# Substitutions in a minibinder against a Desulfobacterales DNA polymerase beta subunit

The target is the DNA polymerase beta subunit from Desulfobacterales, or possibly one domain of it.

Target sequence: MNISQKNLATYRETARKKENAAKEQIQYRYKKAWKTAYNLSKILKEEFHVTETFVFGSLGYLRPELFHMHSDIDIAVRGLDHKKYYSAVARLMDCDFEVDLIMMDFASNKLRQRIEKEGILL

Starting minibinder: SELEELIDELMELQKEAERSSGNPRLARLIKRIVYNVVKQAENTDNPAGLEIILRHAKRKIREFREELGLDDDFDDDDDD

The predicted pose of the binder on its target:
Amino acid sequence: MNISQKNLATYRETARKKENAAKEQIQYRYKKAWKTAYNLSKILKEEFHVTETFVFGSLGYLRPELFHMHSDIDIAVRGLDHKKYYSAVARLMDCDFEVDLIMMDFASNKLRQRIEKEGILL
Amino acid sequence: SELEELIDELMELQKEAERSSGNPRLARLIKRIVYNVVKQAENTDNPAGLEIILRHAKRKIREFREELGLDDDFDDDDDD
């Protein structure tokens, strides 16, 4: 008795099913993250009067495989009153994702240029 | 550094909020503030911006201490 061609085919099919399930979870989480990011941008614009909102980092690359299970949603803004920065952080934490909030005005030139080049303006 | 001292103090307040057991939202808020302050400070080359971040962090620390009932420790911490 050996691992027959039937047993090998079963192993291969099981591996493909695991890959497909993992890929589907990545897609679902990615879509949910984008929906969340859009809603957070709306909150920032309406409640905190920010003028621009960018998504950057792993979510902003527009490649779902780069947005891992533990990835943060990275958001950068212009026009946020710095006195309200911590209030904005508190407001954005009421979602299923960890959210990082960067004020563009305080960001380094390197980070600002990266966000403007690679980020997605909402 | 002043930033590191503020982060250490915020981390202690986060632990205190967890220990009091009645304030898990405050503990989560402090943790998010720590992550965001560190990320903002690491990505700034603007000394005036960093000073503003630190000033507001000091104010938040005082507010958190009041909310947690920890007002009595400042004399021991302020003696340099």

All structures and changes in binding described here are computational predictions, not experimental observations.

## Trial 1: Arg25Thr and Gly49Trp

Arg25, in the binder's second helix, formed a salt bridge with target Asp94, while Gly49, in the third helix, only grazed target Phe106. Together, the substitutions scored below the starting design, which remained the running best.

The variant could not be placed on the target with confidence. Threonine cannot supply the positive charge for the salt bridge, and tryptophan may have been too bulky for a site that held glycine. Either could have been responsible.

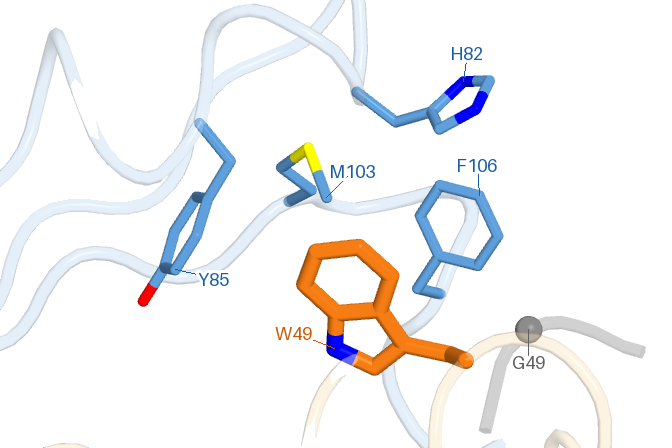
Gly49Trp near target His82, Tyr85, Met103 and Phe106, with the old side chain in gray, the new one in orange and target residues in blue. Here and below, any dashes link polar atoms that lie close in one sampled model; the text goes by what most predictions agree on, which may be fewer bonds.

## Trial 2: Arg25Glu

Binder Arg25, the partner of target Asp94, was changed on its own to glutamate. The predicted effect was negative, and the starting design was kept.

No reliable binding pose emerged. Reversing the charge would put two carboxylates close together, so repulsion probably replaced the earlier attraction.

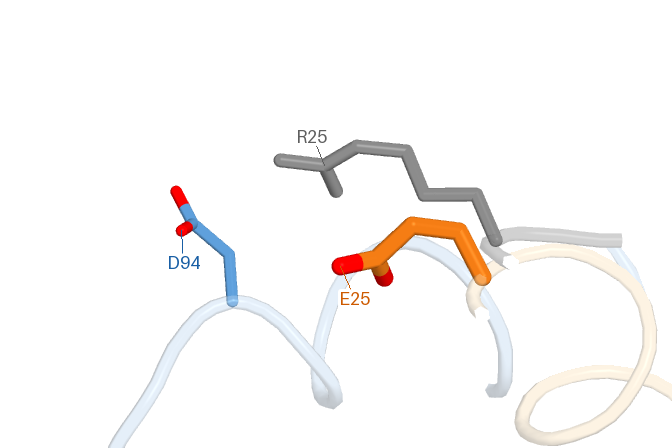
Arg25Glu shown with target Asp94.

## Trial 3: Asn36Leu

Asn36, in the binder's second helix, hydrogen-bonded to the backbone of target Leu101. With leucine there, the modelled interface improved, and the variant became the running best.

Leu36 gave up the hydrogen bond and packed against target Val89. A polar amide must shed water to enter an interface, so its hydrogen bonds may bring little net gain. Covering a nonpolar patch with a leucine, which also suits a helix better, was probably worth more.

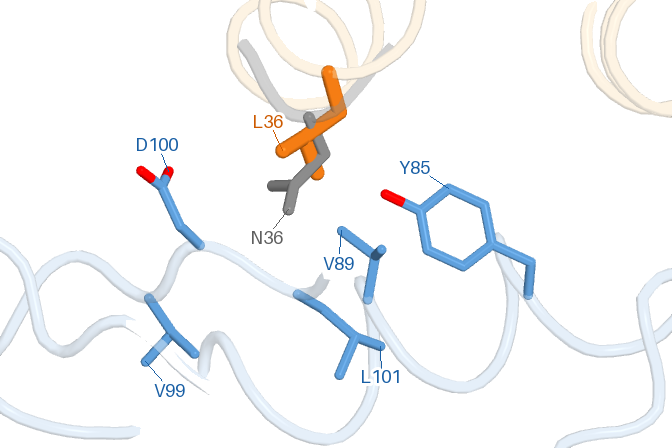
Asn36Leu beside target Tyr85, Val89, Val99, Asp100 and Leu101.

## Trial 4: Arg28Ile and Ile52Val

Arg28, in the binder's second helix, had lain against target Met93 and hydrogen-bonded to its backbone in the starting design. Ile52, in the third helix, rested on target His82. The pair was computed to be unfavorable and was dropped.

The position of the binder became uncertain. Isoleucine lacks arginine's reach and hydrogen-bond donors, and valine offers less packing surface than isoleucine, but the trial could not separate these effects.

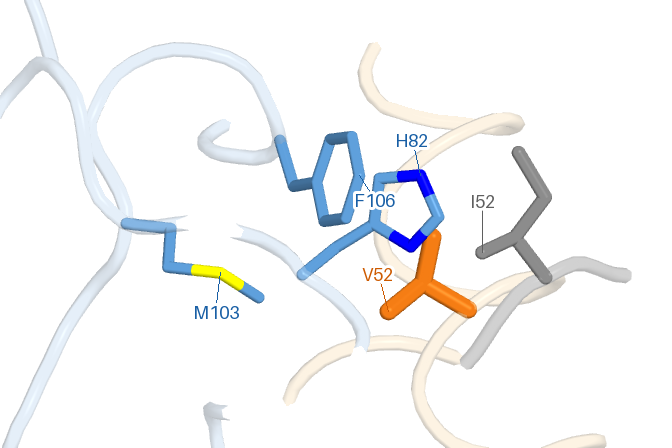
Ile52Val with target His82, Met103 and Phe106, the variant overlaid on the earlier design's pose.

## Trial 5: Leu29Ile

Leu29, in the binder's second helix, packed against target Ala90 and Met93. Its isomer isoleucine scored below the running best, so leucine stayed.

Ile29 touched the same residues. Elsewhere, binder Arg25 lost its packing on Met93, Arg32 gained packing there, and Lys60 formed a hydrogen bond to target Ser87. These shifts did not clearly explain the result. Isoleucine branches closer to the backbone and may have fitted the patch, or the helix, less comfortably.

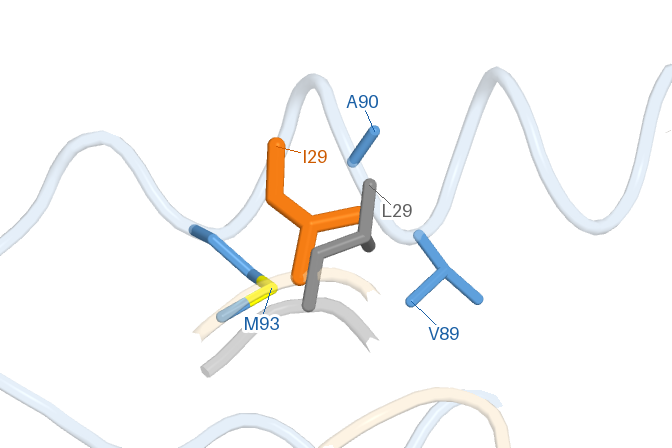
Leu29Ile next to target Val89, Ala90 and Met93.

## Trial 6: Arg32Lys

From the binder's second helix, Arg32 formed salt bridges with target Asp72, Glu98 and Asp100 and a hydrogen bond to the backbone of Val99. The predicted effect of lysine was positive, and Lys32 joined Leu36 in the running best.

Lys32 kept these interactions except the one with Asp72. Farther along the binder, Gln40 gained a hydrogen bond to the backbone of target Phe106, Asn43 packed on target Ser108, and Asp45 hydrogen-bonded to the backbone of target Asn109. The slimmer side chain may have let the binder settle closer to that target loop while still matching the acidic patch.

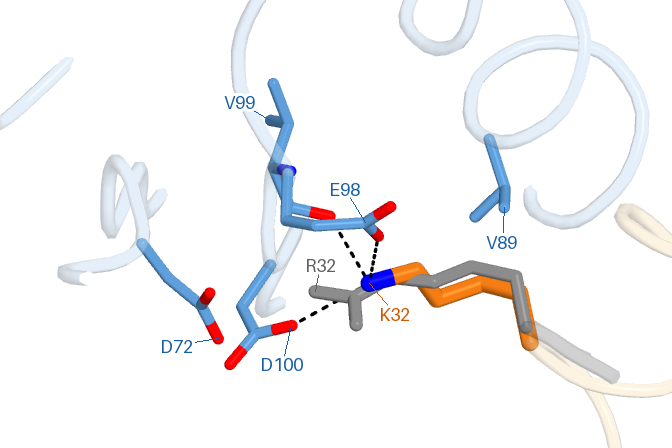
Arg32Lys among target Asp72, Val89, Glu98, Val99 and Asp100.

## Trial 7: Lys32Ile and Ile52Thr

Binder Lys32 paired with target Glu98 and Asp100 and bonded to the Val99 backbone, while binder Ile52 packed on target His82 and Phe106. The double variant scored far below the running best and was discarded.

No convincing complex was predicted. The substitutions put a hydrocarbon against an acidic patch and a hydroxyl against aromatic rings. Both were plausible mismatches, and this result alone could not divide the loss between them.

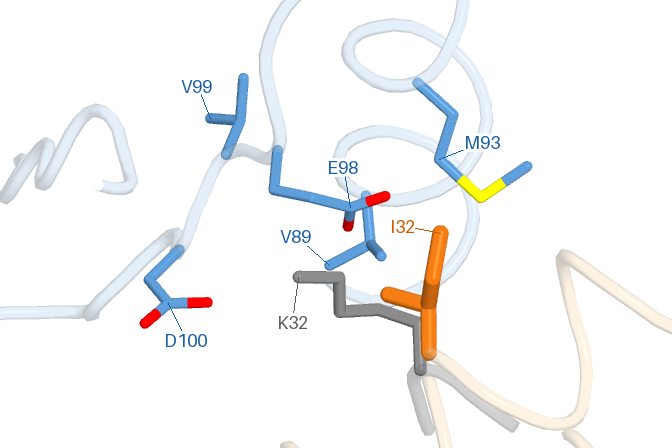
Lys32Ile with target Val89, Met93, Glu98, Val99 and Asp100, the variant superimposed on the earlier design's pose.

## Trial 8: Asp45Ser and Lys60Arg

Asp45, in the loop between the binder's second and third helices, packed on target Ser108 and Asn109 and hydrogen-bonded to the backbone at Asn109 and Lys110. Lys60, in the third helix, lay against target Tyr86. The modelled interface deteriorated sharply, and neither substitution was kept.

The variant had no dependable pose. A carboxylate is a good acceptor for backbone NH groups, a role that the shorter, neutral serine may have failed to fill. Arginine's broader tip could also have disturbed the packing on Tyr86.

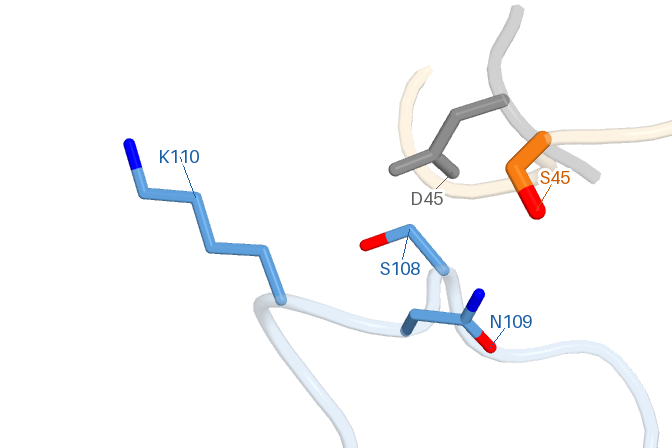
Asp45Ser alongside target Ser108, Asn109 and Lys110.

## Trial 9: Arg28Gln

In the running best, binder Arg28 packed on target Met93. Glutamine at this position was computed to be strongly unfavorable, so arginine was retained.

The binder no longer docked with confidence, a larger effect than that packing alone would suggest. Arginine's length and its charge, near an acidic part of the target, may both have mattered. The isoleucine in trial 4 also lacked these features.

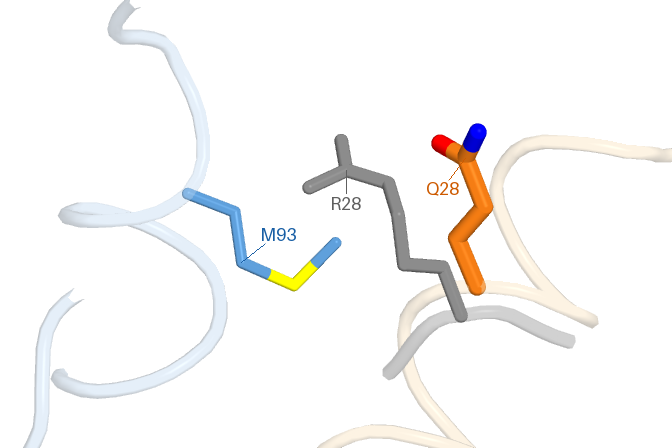
Arg28Gln shown with target Met93.

## Trial 10: Arg25Phe

Binder Arg25 now hydrogen-bonded to the backbone of target Ala90, packed on Met93 and formed its salt bridge with Asp94. The phenylalanine variant scored below the running best and was set aside.

Phe25 packed on Ala90 and Met93 but could make neither polar interaction. In the binder's loop, Asn43 lost contact with target Ser108, and Asp45 lost its packing on target Asn109 and its bond to the Lys110 backbone. Nonpolar contact apparently could not make up for the positive charge, which the threonine and glutamate variants had also lacked.

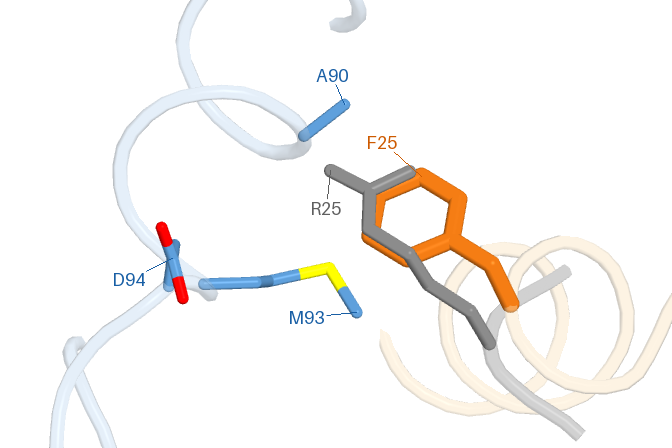
Arg25Phe beside target Ala90, Met93 and Asp94.

## Trial 11: Ile52Thr

Binder Ile52, which rested on target His82 and Phe106, was changed to threonine, this time with Lys32 intact. The predicted effect was negative, and isoleucine stayed.

Thr52 still touched Phe106 but no longer His82. Binder Gln40 lost its bond to the Phe106 backbone, and Asn43 and Asp45 lost packing on target Ser108 and Asn109, respectively. A smaller, more polar residue probably supported this end of the interface less well. The setback was milder than in trial 7, suggesting that Lys32Ile had done additional harm there.

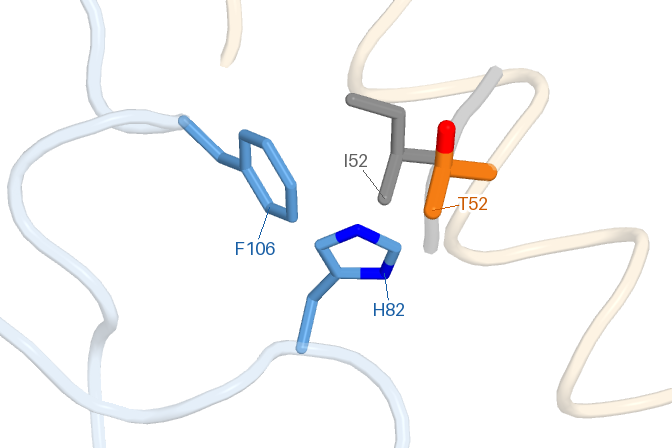
Ile52Thr near target His82 and Phe106.

## Trial 12: His56Leu and Glu63Gln

Both positions lay in the binder's third helix. His56 packed on target His82, Lys83 and Tyr86, whereas Glu63 had no persistent contact with the target. The combination was computed to be favorable, and both substitutions entered the running best.

Leu56 packed on His82 and Tyr86, and Gln63 stayed out of steady contact. Leucine may have covered those rings with a smaller cost for shedding water than histidine. However, removing a negative charge at position 63 could have helped indirectly, and neither substitution was tested alone.

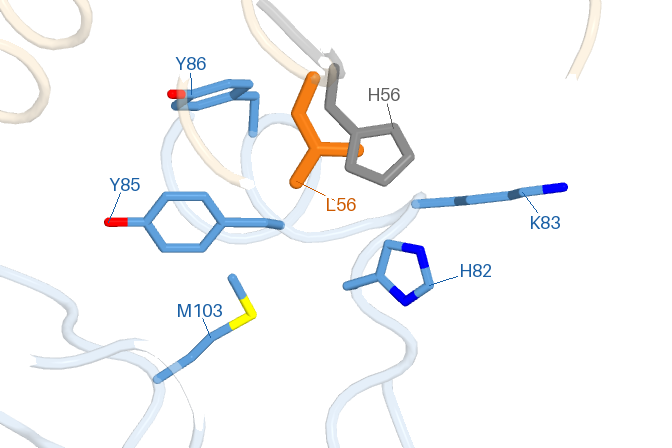
His56Leu among target His82, Lys83, Tyr85, Tyr86 and Met103.

## Trial 13: Ile53Leu

Ile53, in the binder's third helix, packed on target Tyr85, and its backbone hydrogen-bonded to target Tyr86. Leucine scored above the running best and was carried forward.

Leu53 preserved both interactions and also reached target Phe106. Binder Gln40 gained packing on Phe106 too, while Lys32 gained packing on target Met93 and lost its salt bridge with Asp100. Branching farther from the backbone probably helped leucine fill the space between the aromatic side chains.

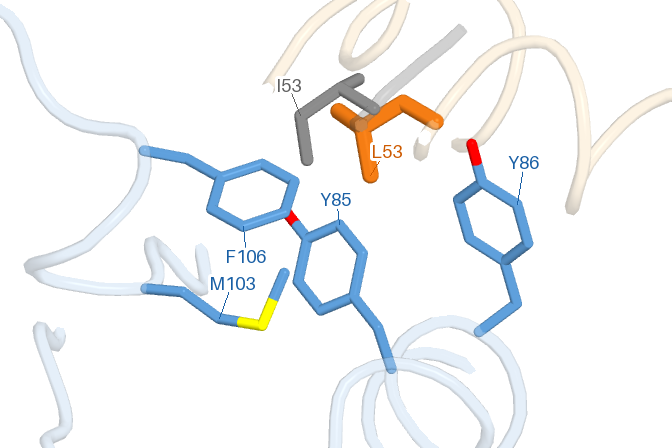
Ile53Leu with target Tyr85, Tyr86, Met103 and Phe106.

## Trial 14: Leu29Ala

Binder Leu29, still seated on target Ala90 and Met93, was changed to alanine. The modelled interface deteriorated severely, and the substitution was rejected.

No trustworthy pose remained. A methyl group would leave much of this nonpolar patch uncovered. Together with the isoleucine result in trial 5, this suggested that both the bulk and the shape of leucine mattered.

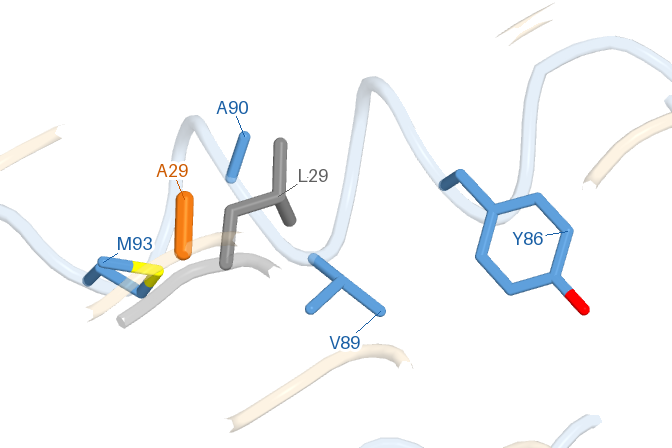
Leu29Ala next to target Tyr86, Val89, Ala90 and Met93.

## Trial 15: Arg25Phe and Leu29Ala

Binder Arg25 and Leu29 both contacted target Ala90 and Met93, with the arginine also pairing with Asp94. The predicted effect of replacing both was strongly negative, leaving the running best unchanged.

The binder's placement was again unresolved. A larger residue can sometimes fill space vacated one helical turn away, but Phe25 showed no sign of compensating for Ala29. Leu29Ala alone had been enough for a large loss.

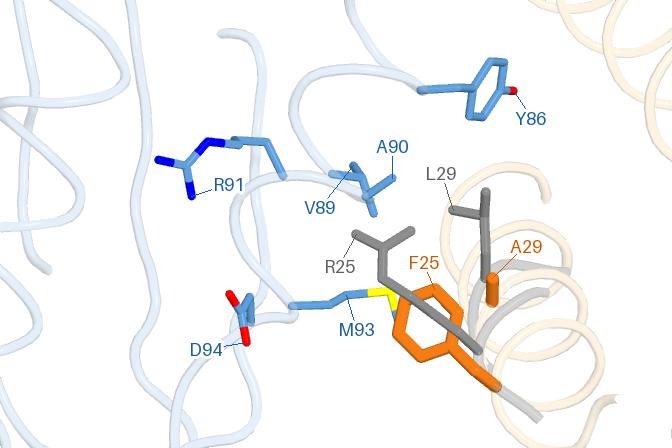
Arg25Phe and Leu29Ala with target Tyr86, Val89, Ala90, Arg91, Met93 and Asp94.

## Trial 16: Thr44Val

Thr44, in the binder's loop, had no steady target contact in the running best. The valine variant scored about level with it and was not adopted.

Val44 made no lasting contact either. Binder Arg28 lost its hydrogen bond to the backbone of target Met93, with no evident overall cost. Threonine and valine are similar in shape, and the hydroxyl was probably contributing little by this stage.

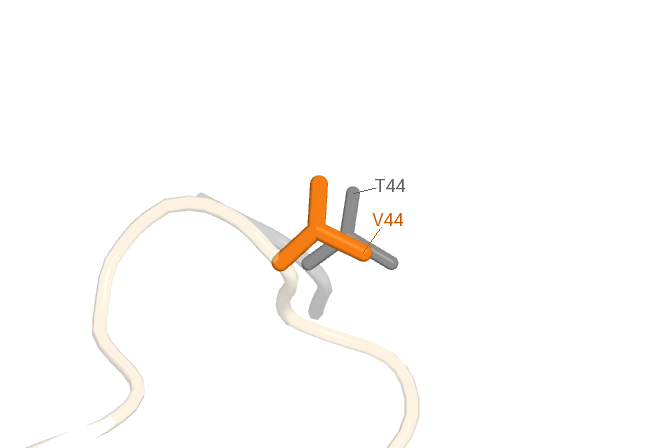
Close-up of Thr44Val, with no target residue near enough to be drawn.

## Trial 17: Leu26Glu

Leu26, in the binder's second helix, did not consistently touch the target. With glutamate there, the modelled interface was essentially as good as before, and the running best was retained.

Glu26 also stayed clear of the target. Binder Lys32 and Leu36 gained contact with target Asp100, and Gln40 gained a hydrogen bond to target Tyr85. Meanwhile, Leu36 lost its packing on Tyr85 and Gln40 lost hold of target Phe106. These exchanges may have roughly cancelled.

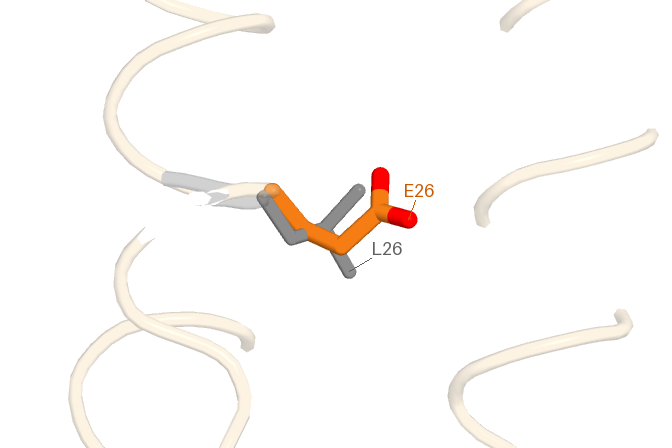
Close-up of Leu26Glu, with no target residue within drawing range.

## The overall best design

The best design came from trial 13 and carried Arg32Lys, Asn36Leu, Ile53Leu, His56Leu and Glu63Gln. It scored far above the starting design, and its interface was predicted with confidence.

Final sequence: SELEELIDELMELQKEAERSSGNPRLARLIKKIVYLVVKQAENTDNPAGLEILLRLAKRKIRQFREELGLDDDFDDDDDD

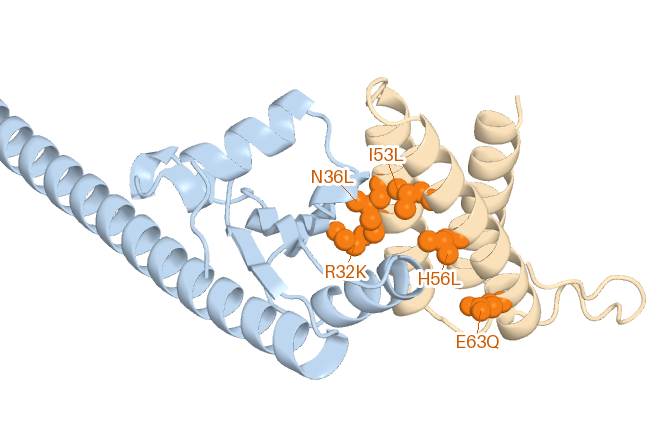
The whole final complex, with the target in pale blue, the binder in pale orange and side chains that differ from the start as orange spheres.

## What this target wants from a binder

The predictions favor well-fitted nonpolar side chains across the target's helical face. Binder Leu29 covers target Ala90 and Met93, Leu36 covers Tyr85 and Val89, Ile52 meets Phe106, and Leu53 reaches Tyr85 and Phe106. Leu56 lies on target Lys83 and Tyr86, although its benefit was seen only together with Gln63. Shape counts, with leucine preferred to isoleucine at both 29 and 53.

Along the acidic border, the predictions favor long, positively charged side chains: binder Arg25 for target Asp94, and Arg28 and Lys32 for Glu98. Binder Lys39 and Tyr35 engage target Asp100 but were never varied. At the target's loop, binder Gln40, Asn43, Asp45 and Asn46 hydrogen-bond to the backbone. Asp45 looks worth keeping, as does Lys60 on target Tyr86, though they were only changed together.

The predictions argue against removing the positive charge at binder positions 25, 28 or 32, shrinking Leu29, or making position 52 smaller and polar. Positions 26 and 44, which had no steady target contact, each tolerated the substitution tried but offered no predicted gain.